A glutamate on one of the target's helices stands out at this site, because it hydrogen-bonds to the binder's backbone near the start of the first helix. The target is an RNA polymerase sigma-70 region 1.2 domain-containing protein from Cyanophyceae, possibly just one domain of it, and the binder is a 68-residue, three-helix miniprotein.

Target sequence: MKKATVPSTDYVKTYLKEIGRVPRLTHEQEITYGKAVQRLVELENLRENLREDTDHPVDQEAWAAAANLTVKELTHHLRAGTAAKTKMVEANLRLVVSIAKKYLNRNIELLDLIQEGTIGLQRGVEKFDPLNNSPDRKAREIARKAIQALRFC

Starting binder: MHFLIRVLLAEVEVRRLAEEYPDDPGELEKAREILRYINRKIREFESGRLRPNAGEEVREFTDEVLFR

Predicted structure:
């Protein structure tokens, strides 16, 4: 599968500038967004369980019924969850950039390293427990996921 | 604003589909559709033809495909 390509050093500088402008989340935002992401992950796991039980694609009516939701309620939670996940990932991209720069000196482009680290960050956000998390544990989990992703380059 | 970040996040979703569903033609087609879309948007960006809300369009399109 071919990757999308963002060319030139000018785009890299613009990209790093965008990342640098994203404000950090407050503690209350982390709790609120983390709960929305947990609900999204629960709904996605439910869809996957339904998919494993049939040979058919899971339509939204079946998914909503399994979740005891209307289709409108399902769509609301899916959209709120992905928006929250986006905010959490964006707010931590500086950490990914700092880790990716440590591996910059080979035949691997910086943006490719950032992409690998961002995959790890997203997995860390999906596993984040807002009710039982500390800043130190969150930072270590994000860094660990980013390092794991870069090891497979 | 944030267009390049949103392209990065869409590319992450494409990779997740390919890694989690390597033998599922329907999910792989979703990944290809998202990739074609963001490549077109990158070409619009390179030519100066990108609309002001393109970053939100990328996110919205990606979510629509993912939740099919």

None of these binders has been made or assayed, so structures and outcomes alike are computed. Each candidate is compared with the parent, the best design up to that point, and all mutations are in the binder.

## Candidate 1

A31P/F67W gives a predicted loss. In helix 3, Phe67 lies against target Leu40, Trp63, Leu78 and Thr82; the larger tryptophan reaches Glu44 but leaves Thr82. Pro31 keeps alanine's contact with target Met1, though proline may distort helix 2. Binder Asp24 also loses its salt bridge to target Arg51. Either mutation could be responsible.

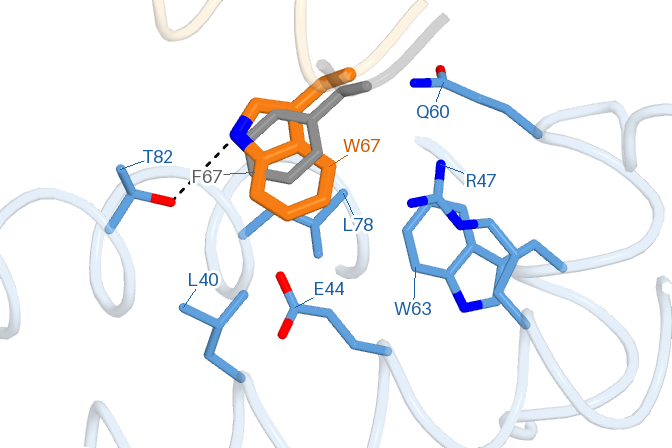
F67W beside target Leu40, Glu44, Trp63, Leu78 and Thr82, with the old side chain gray, the new one orange and target residues blue. The close-ups each come from a single predicted structure, whose polar contacts are dashed; the text counts only contacts that most of the models share.

## Candidate 2

L28I leaves predicted binding about level, and the parent stays. Leu28 in helix 2 only grazes target Met1, and isoleucine finds no lasting partner. A conservative swap on the fringe of the interface probably has little to disturb.

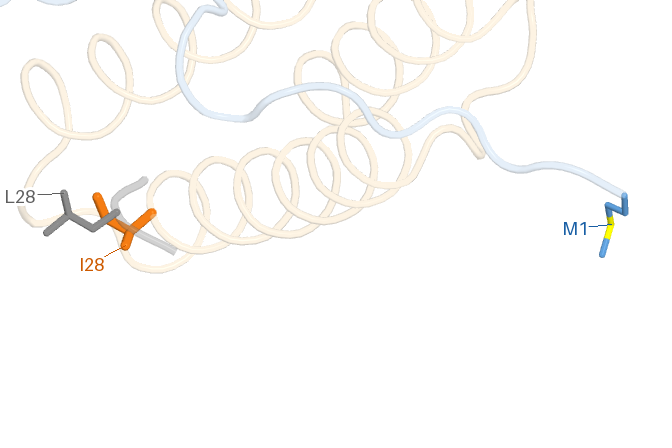
L28I near target Met1.

## Candidate 3

With D63S comes a predicted gain, making this the new parent. Asp63 in helix 3 rests on target Thr82 and hydrogen-bonds to it, whereas serine hardly reaches it in this model. The contacts don't explain the gain, though a small neutral side chain may be cheaper to shield from water than a carboxylate.

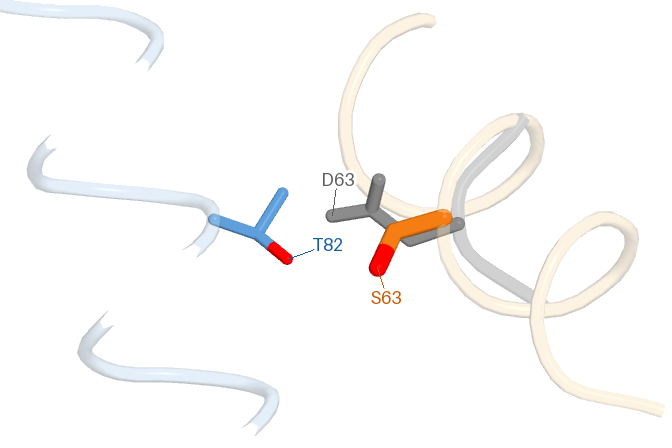
D63S next to target Thr82.

## Candidate 4

E19A/L35M results in a predicted loss. Alanine in helix 1 gives up Glu19's salt bridge to target Arg123, while also removing a like charge near target Glu116. In helix 2, Met35 keeps leucine's contact with target Ala4 and adds Lys3. Binder Arg16 loses a hydrogen bond to target Gln122 as well. The missing polar contacts may matter, but the two mutations can't be separated.

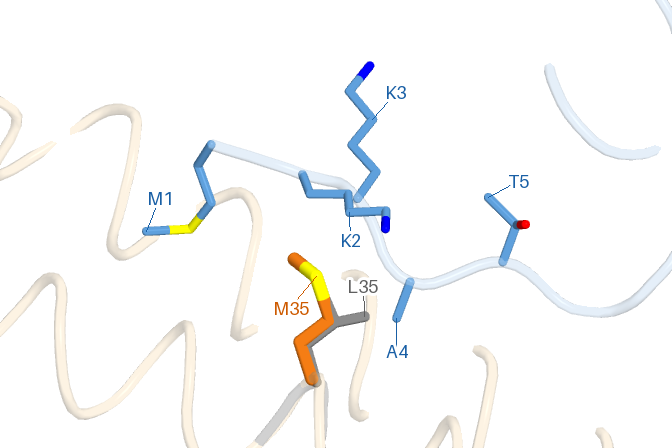
L35M alongside target Lys3 and Ala4.

## Candidate 5

A18P/L66I brings a large predicted loss, with no reliable bound structure. In the parent, Ala18 touches target Met1, and the backbone of Leu66 hydrogen-bonds to target Arg47. Proline lacks the amide hydrogen that helix 1 needs, which makes it the likelier suspect, although beta-branched isoleucine could also unsettle the end of helix 3.

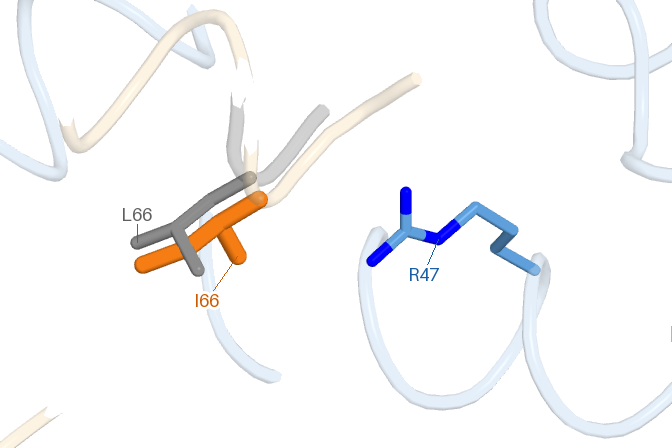
L66I near target Arg47.

## Candidate 6

L4M/F45W yields a predicted gain, and both mutations carry forward. Met4 in helix 1 retains leucine's contacts with target Thr14, Tyr15 and Glu18, including the backbone hydrogen bond, and extends to Tyr11. In helix 2, Phe45 sits on target Tyr11, while Trp45 lies against Asp10 and Thr14 instead.

Binder Phe3 adds a backbone hydrogen bond to target Glu18, and Ile5 now touches target Tyr15. Flexible methionine and the broader ring may cover this target helix better, but the credit belongs to the pair.

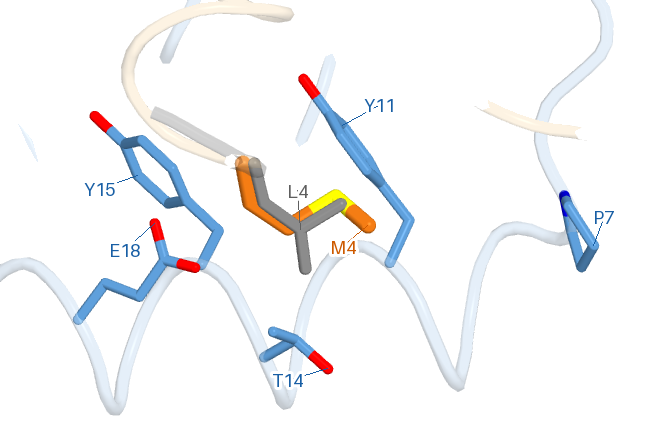
L4M among target Tyr11, Thr14, Tyr15 and Glu18.

## Candidate 7

For I5K/W45Y the outcome is a large predicted loss, and the complex can't be modelled with confidence. The parent's Ile5 nestles among target Tyr15, Glu18, Ile19, Glu90 and Leu93. Despite the glutamates, lysine would probably have to bury its charge against greasy side chains. Tyrosine also offers less surface than Trp45 does to target Asp10 and Thr14, so it may contribute.

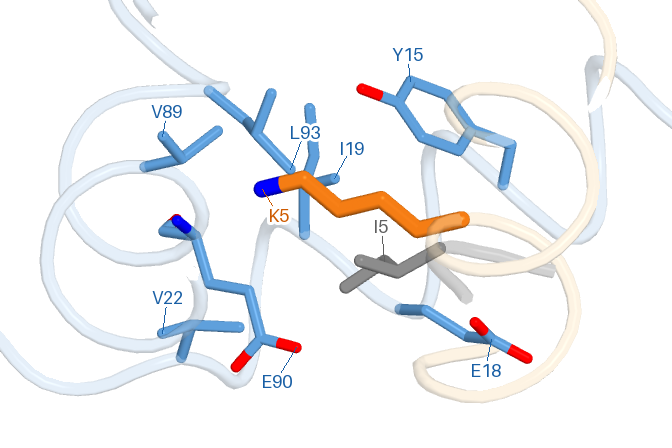
I5K, laid onto the parent's pose, among target Tyr15, Glu18, Ile19, Glu90 and Leu93.

## Candidate 8

L8F/F67Y produces a predicted gain and becomes the parent. Leu8 in helix 1 contacts target Tyr15, Gln115 and Thr118. Phenylalanine keeps these and reaches Leu111 and Ile114, apparently filling a hydrophobic pocket, though the backbone hydrogen bond to target Tyr11 goes.

Tyr67 preserves phenylalanine's packing, including target Thr82, and adds a hydrogen bond to Glu44 and a backbone one to Gln60. Its hydroxyl seems to suit a greasy patch with an acidic edge. Both mutations look useful, but neither is tried alone. The gain comes despite losing the salt bridge from binder Glu19 to target Arg123.

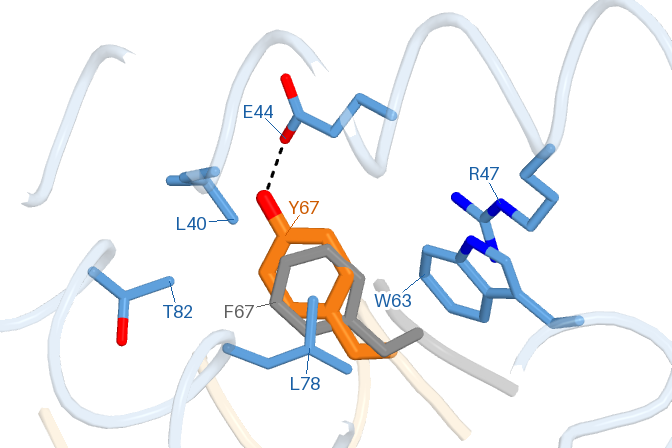
F67Y among target Leu40, Glu44, Trp63, Leu78 and Thr82.

## Candidate 9

V7E causes a large predicted loss, leaving no dependable pose. Val7 in helix 1 merely brushes target Tyr11, so direct contacts don't account for this. A charge here might disturb the binder's own packing or the seating of its neighbours Met4 and Phe8.

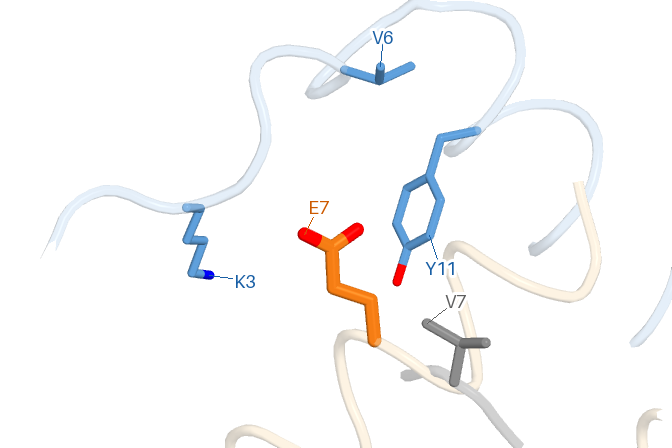
V7E, laid onto the parent's pose, near target Lys3, Val6 and Tyr11.

## Candidate 10

A large predicted loss follows V12Y. Val12 in helix 1 fits against target Thr118, while tyrosine lies on Ile119 and Gln122 instead. Binder Glu13 and Arg15 lose their hydrogen bonds to target Gln122 and Gln115, respectively. The ring is probably too bulky for valine's spot and shifts the surrounding helix.

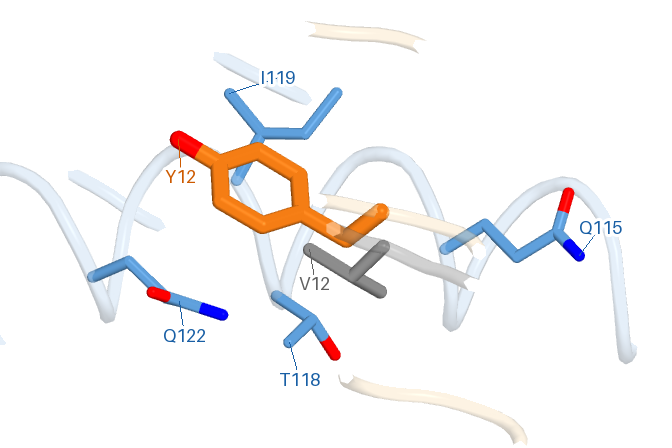
V12Y beside target Gln115, Thr118, Ile119 and Gln122.

## Candidate 11

F8Y comes out as a predicted loss. Tyrosine keeps most of Phe8's packing but no longer packs on target Leu111, and it hydrogen-bonds to the backbone of target Leu111 and Gln115. Those bonds presumably don't repay the cost of taking a hydroxyl out of water and fitting it into a snug hydrophobic pocket.

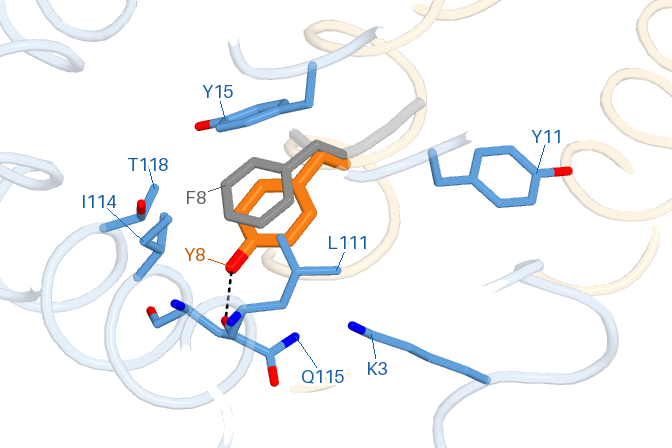
F8Y among target Tyr15, Leu111, Ile114, Gln115 and Thr118.

## Candidate 12

E13T makes no real difference to predicted binding and isn't kept. Glu13 in helix 1 hydrogen-bonds to target Gln122, while the shorter threonine has no steady contact. The bond seems to be worth little, perhaps because water can replace it.

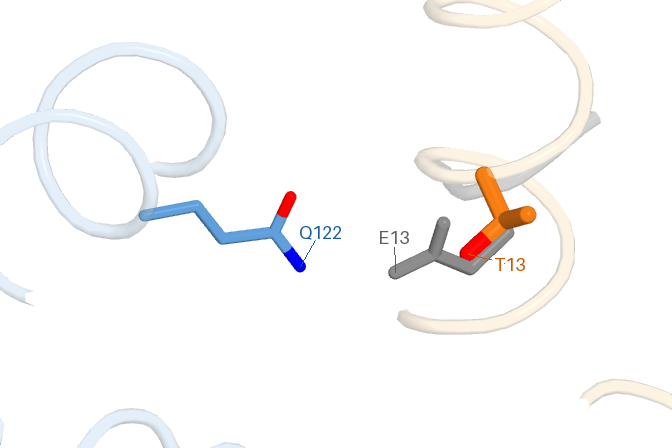
E13T near target Gln122.

## Candidate 13

M4Q/E19W leads to a large predicted loss. Gln4 still lies on target Tyr11, Thr14 and Tyr15, but its backbone hydrogen bond moves from Glu18 to Tyr11. Binder Phe3 and Ile5 lose their backbone bonds to target Glu18 too. Trp19 removes the like charge near target Glu116 but scarcely touches it. A polar residue at position 4 plausibly unseats the start of helix 1, though the tryptophan can't be cleared.

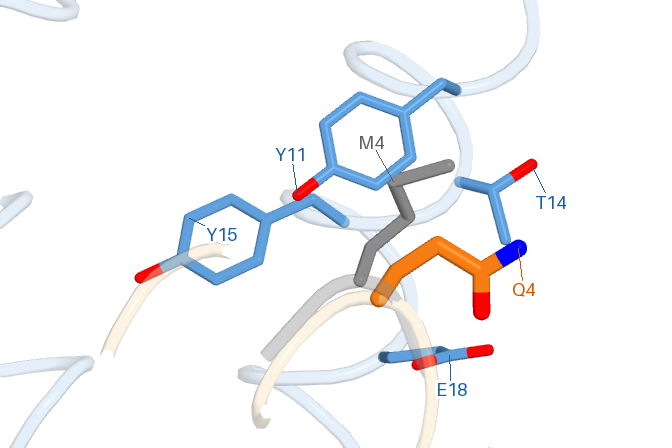
M4Q among target Tyr11, Thr14, Tyr15 and Glu18.

## Candidate 14

With L9E/E20V, both in helix 1, the predicted loss is large. Leu9 lightly touches target Thr86, Val89, Glu90 and Thr118, and glutamate puts a negative charge beside Glu90. Binder Ile5 loses contact with that residue, and Arg6 with target Thr86. Val20 gives up only a faint contact with target Arg123. Repulsion at position 9 is the more obvious explanation, although valine's weaker helix preference may add to it.

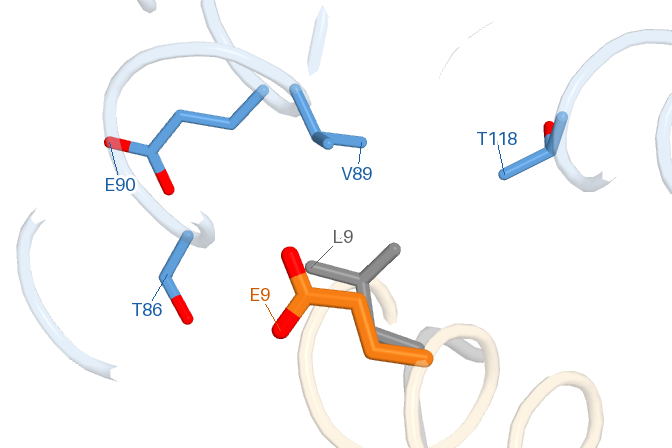
L9E beside target Thr86, Val89, Glu90 and Thr118.

## Candidate 15

F3A/E27D shows a large predicted loss, and no trustworthy complex emerges. In the parent, Phe3 binds target Glu18 through its backbone, and Glu27 in helix 2 forms a salt bridge with target Arg51. Alanine could make the same backbone bond, so any role for the ring may lie in supporting the binder's fold. Aspartate keeps the charge but shortens its reach. Which mutation matters remains unclear.

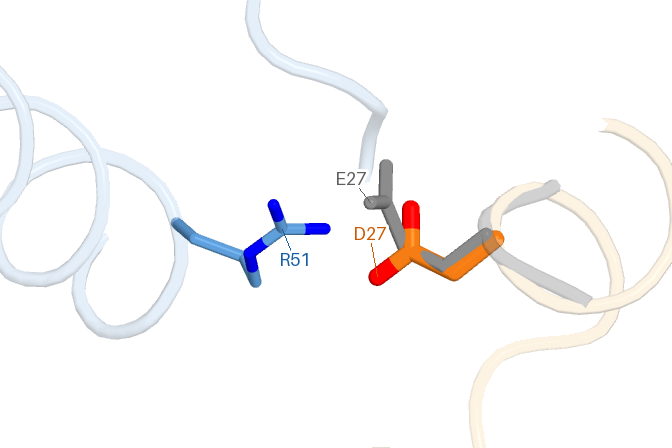
E27D, laid onto the parent's pose, near target Arg51.

## Candidate 16

Predicted binding is essentially unchanged by E13Q, so the parent stands. Glutamine trades Glu13's hydrogen bond to target Gln122 for a glancing contact. As with threonine, this suggests that neither the bond nor the charge is needed.

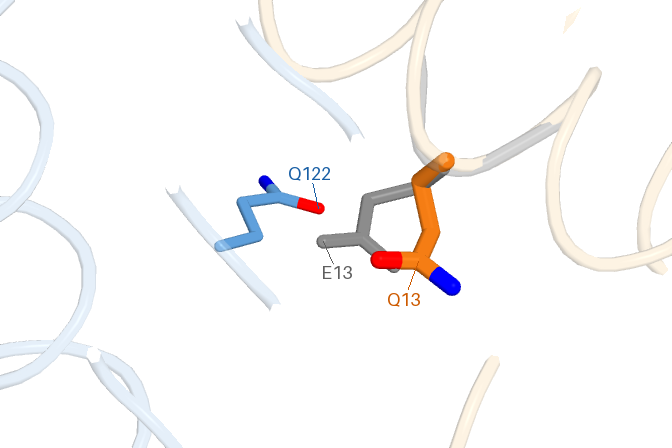
E13Q near target Gln122.

## The resulting design

The best design is candidate 8, carrying L4M/L8F/F45W/D63S/F67Y. It shows a large predicted gain over the start, and its interface is modelled with confidence.

Final binder: MHFMIRVFLAEVEVRRLAEEYPDDPGELEKAREILRYINRKIREWESGRLRPNAGEEVREFTSEVLYR

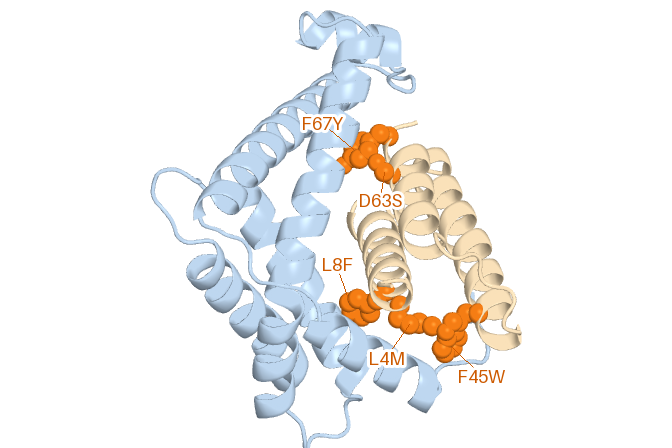
The whole final complex, with the target pale blue, the binder pale orange and side chains that differ from the start as orange spheres.

## What this target wants

The predictions favor an interface carried by helix 1, with the backbone of binder positions 3 to 5 hydrogen-bonded to target Glu18. They prefer hydrophobic side chains along this face: methionine at 4 against target Tyr11 and Tyr15, isoleucine at 5 against Tyr15 and Ile19, phenylalanine at 8 reaching Leu111 and Ile114, and compact valine at 12 on Thr118.

Elsewhere, they favor tryptophan at 45 by target Asp10, serine at 63 by target Thr82, and tyrosine at 67 on target Leu40, Trp63 and Leu78, with a hydrogen bond to Glu44. Binder Arg6, Arg15 and Arg16 pair with target Glu90, Glu116 and Glu126, while binder Asp24 and Glu27 meet target Arg51. Positions 13 and 28 tolerate the swaps tried.

The clearest things to avoid are glutamate at 7, a hydroxyl on the ring at 8 and a bulky ring at 12. On weaker evidence from paired mutations, the predictions also disfavor polar or charged residues at 4, 5 and 9, trimming Phe3 or Glu27, and proline inside the helices.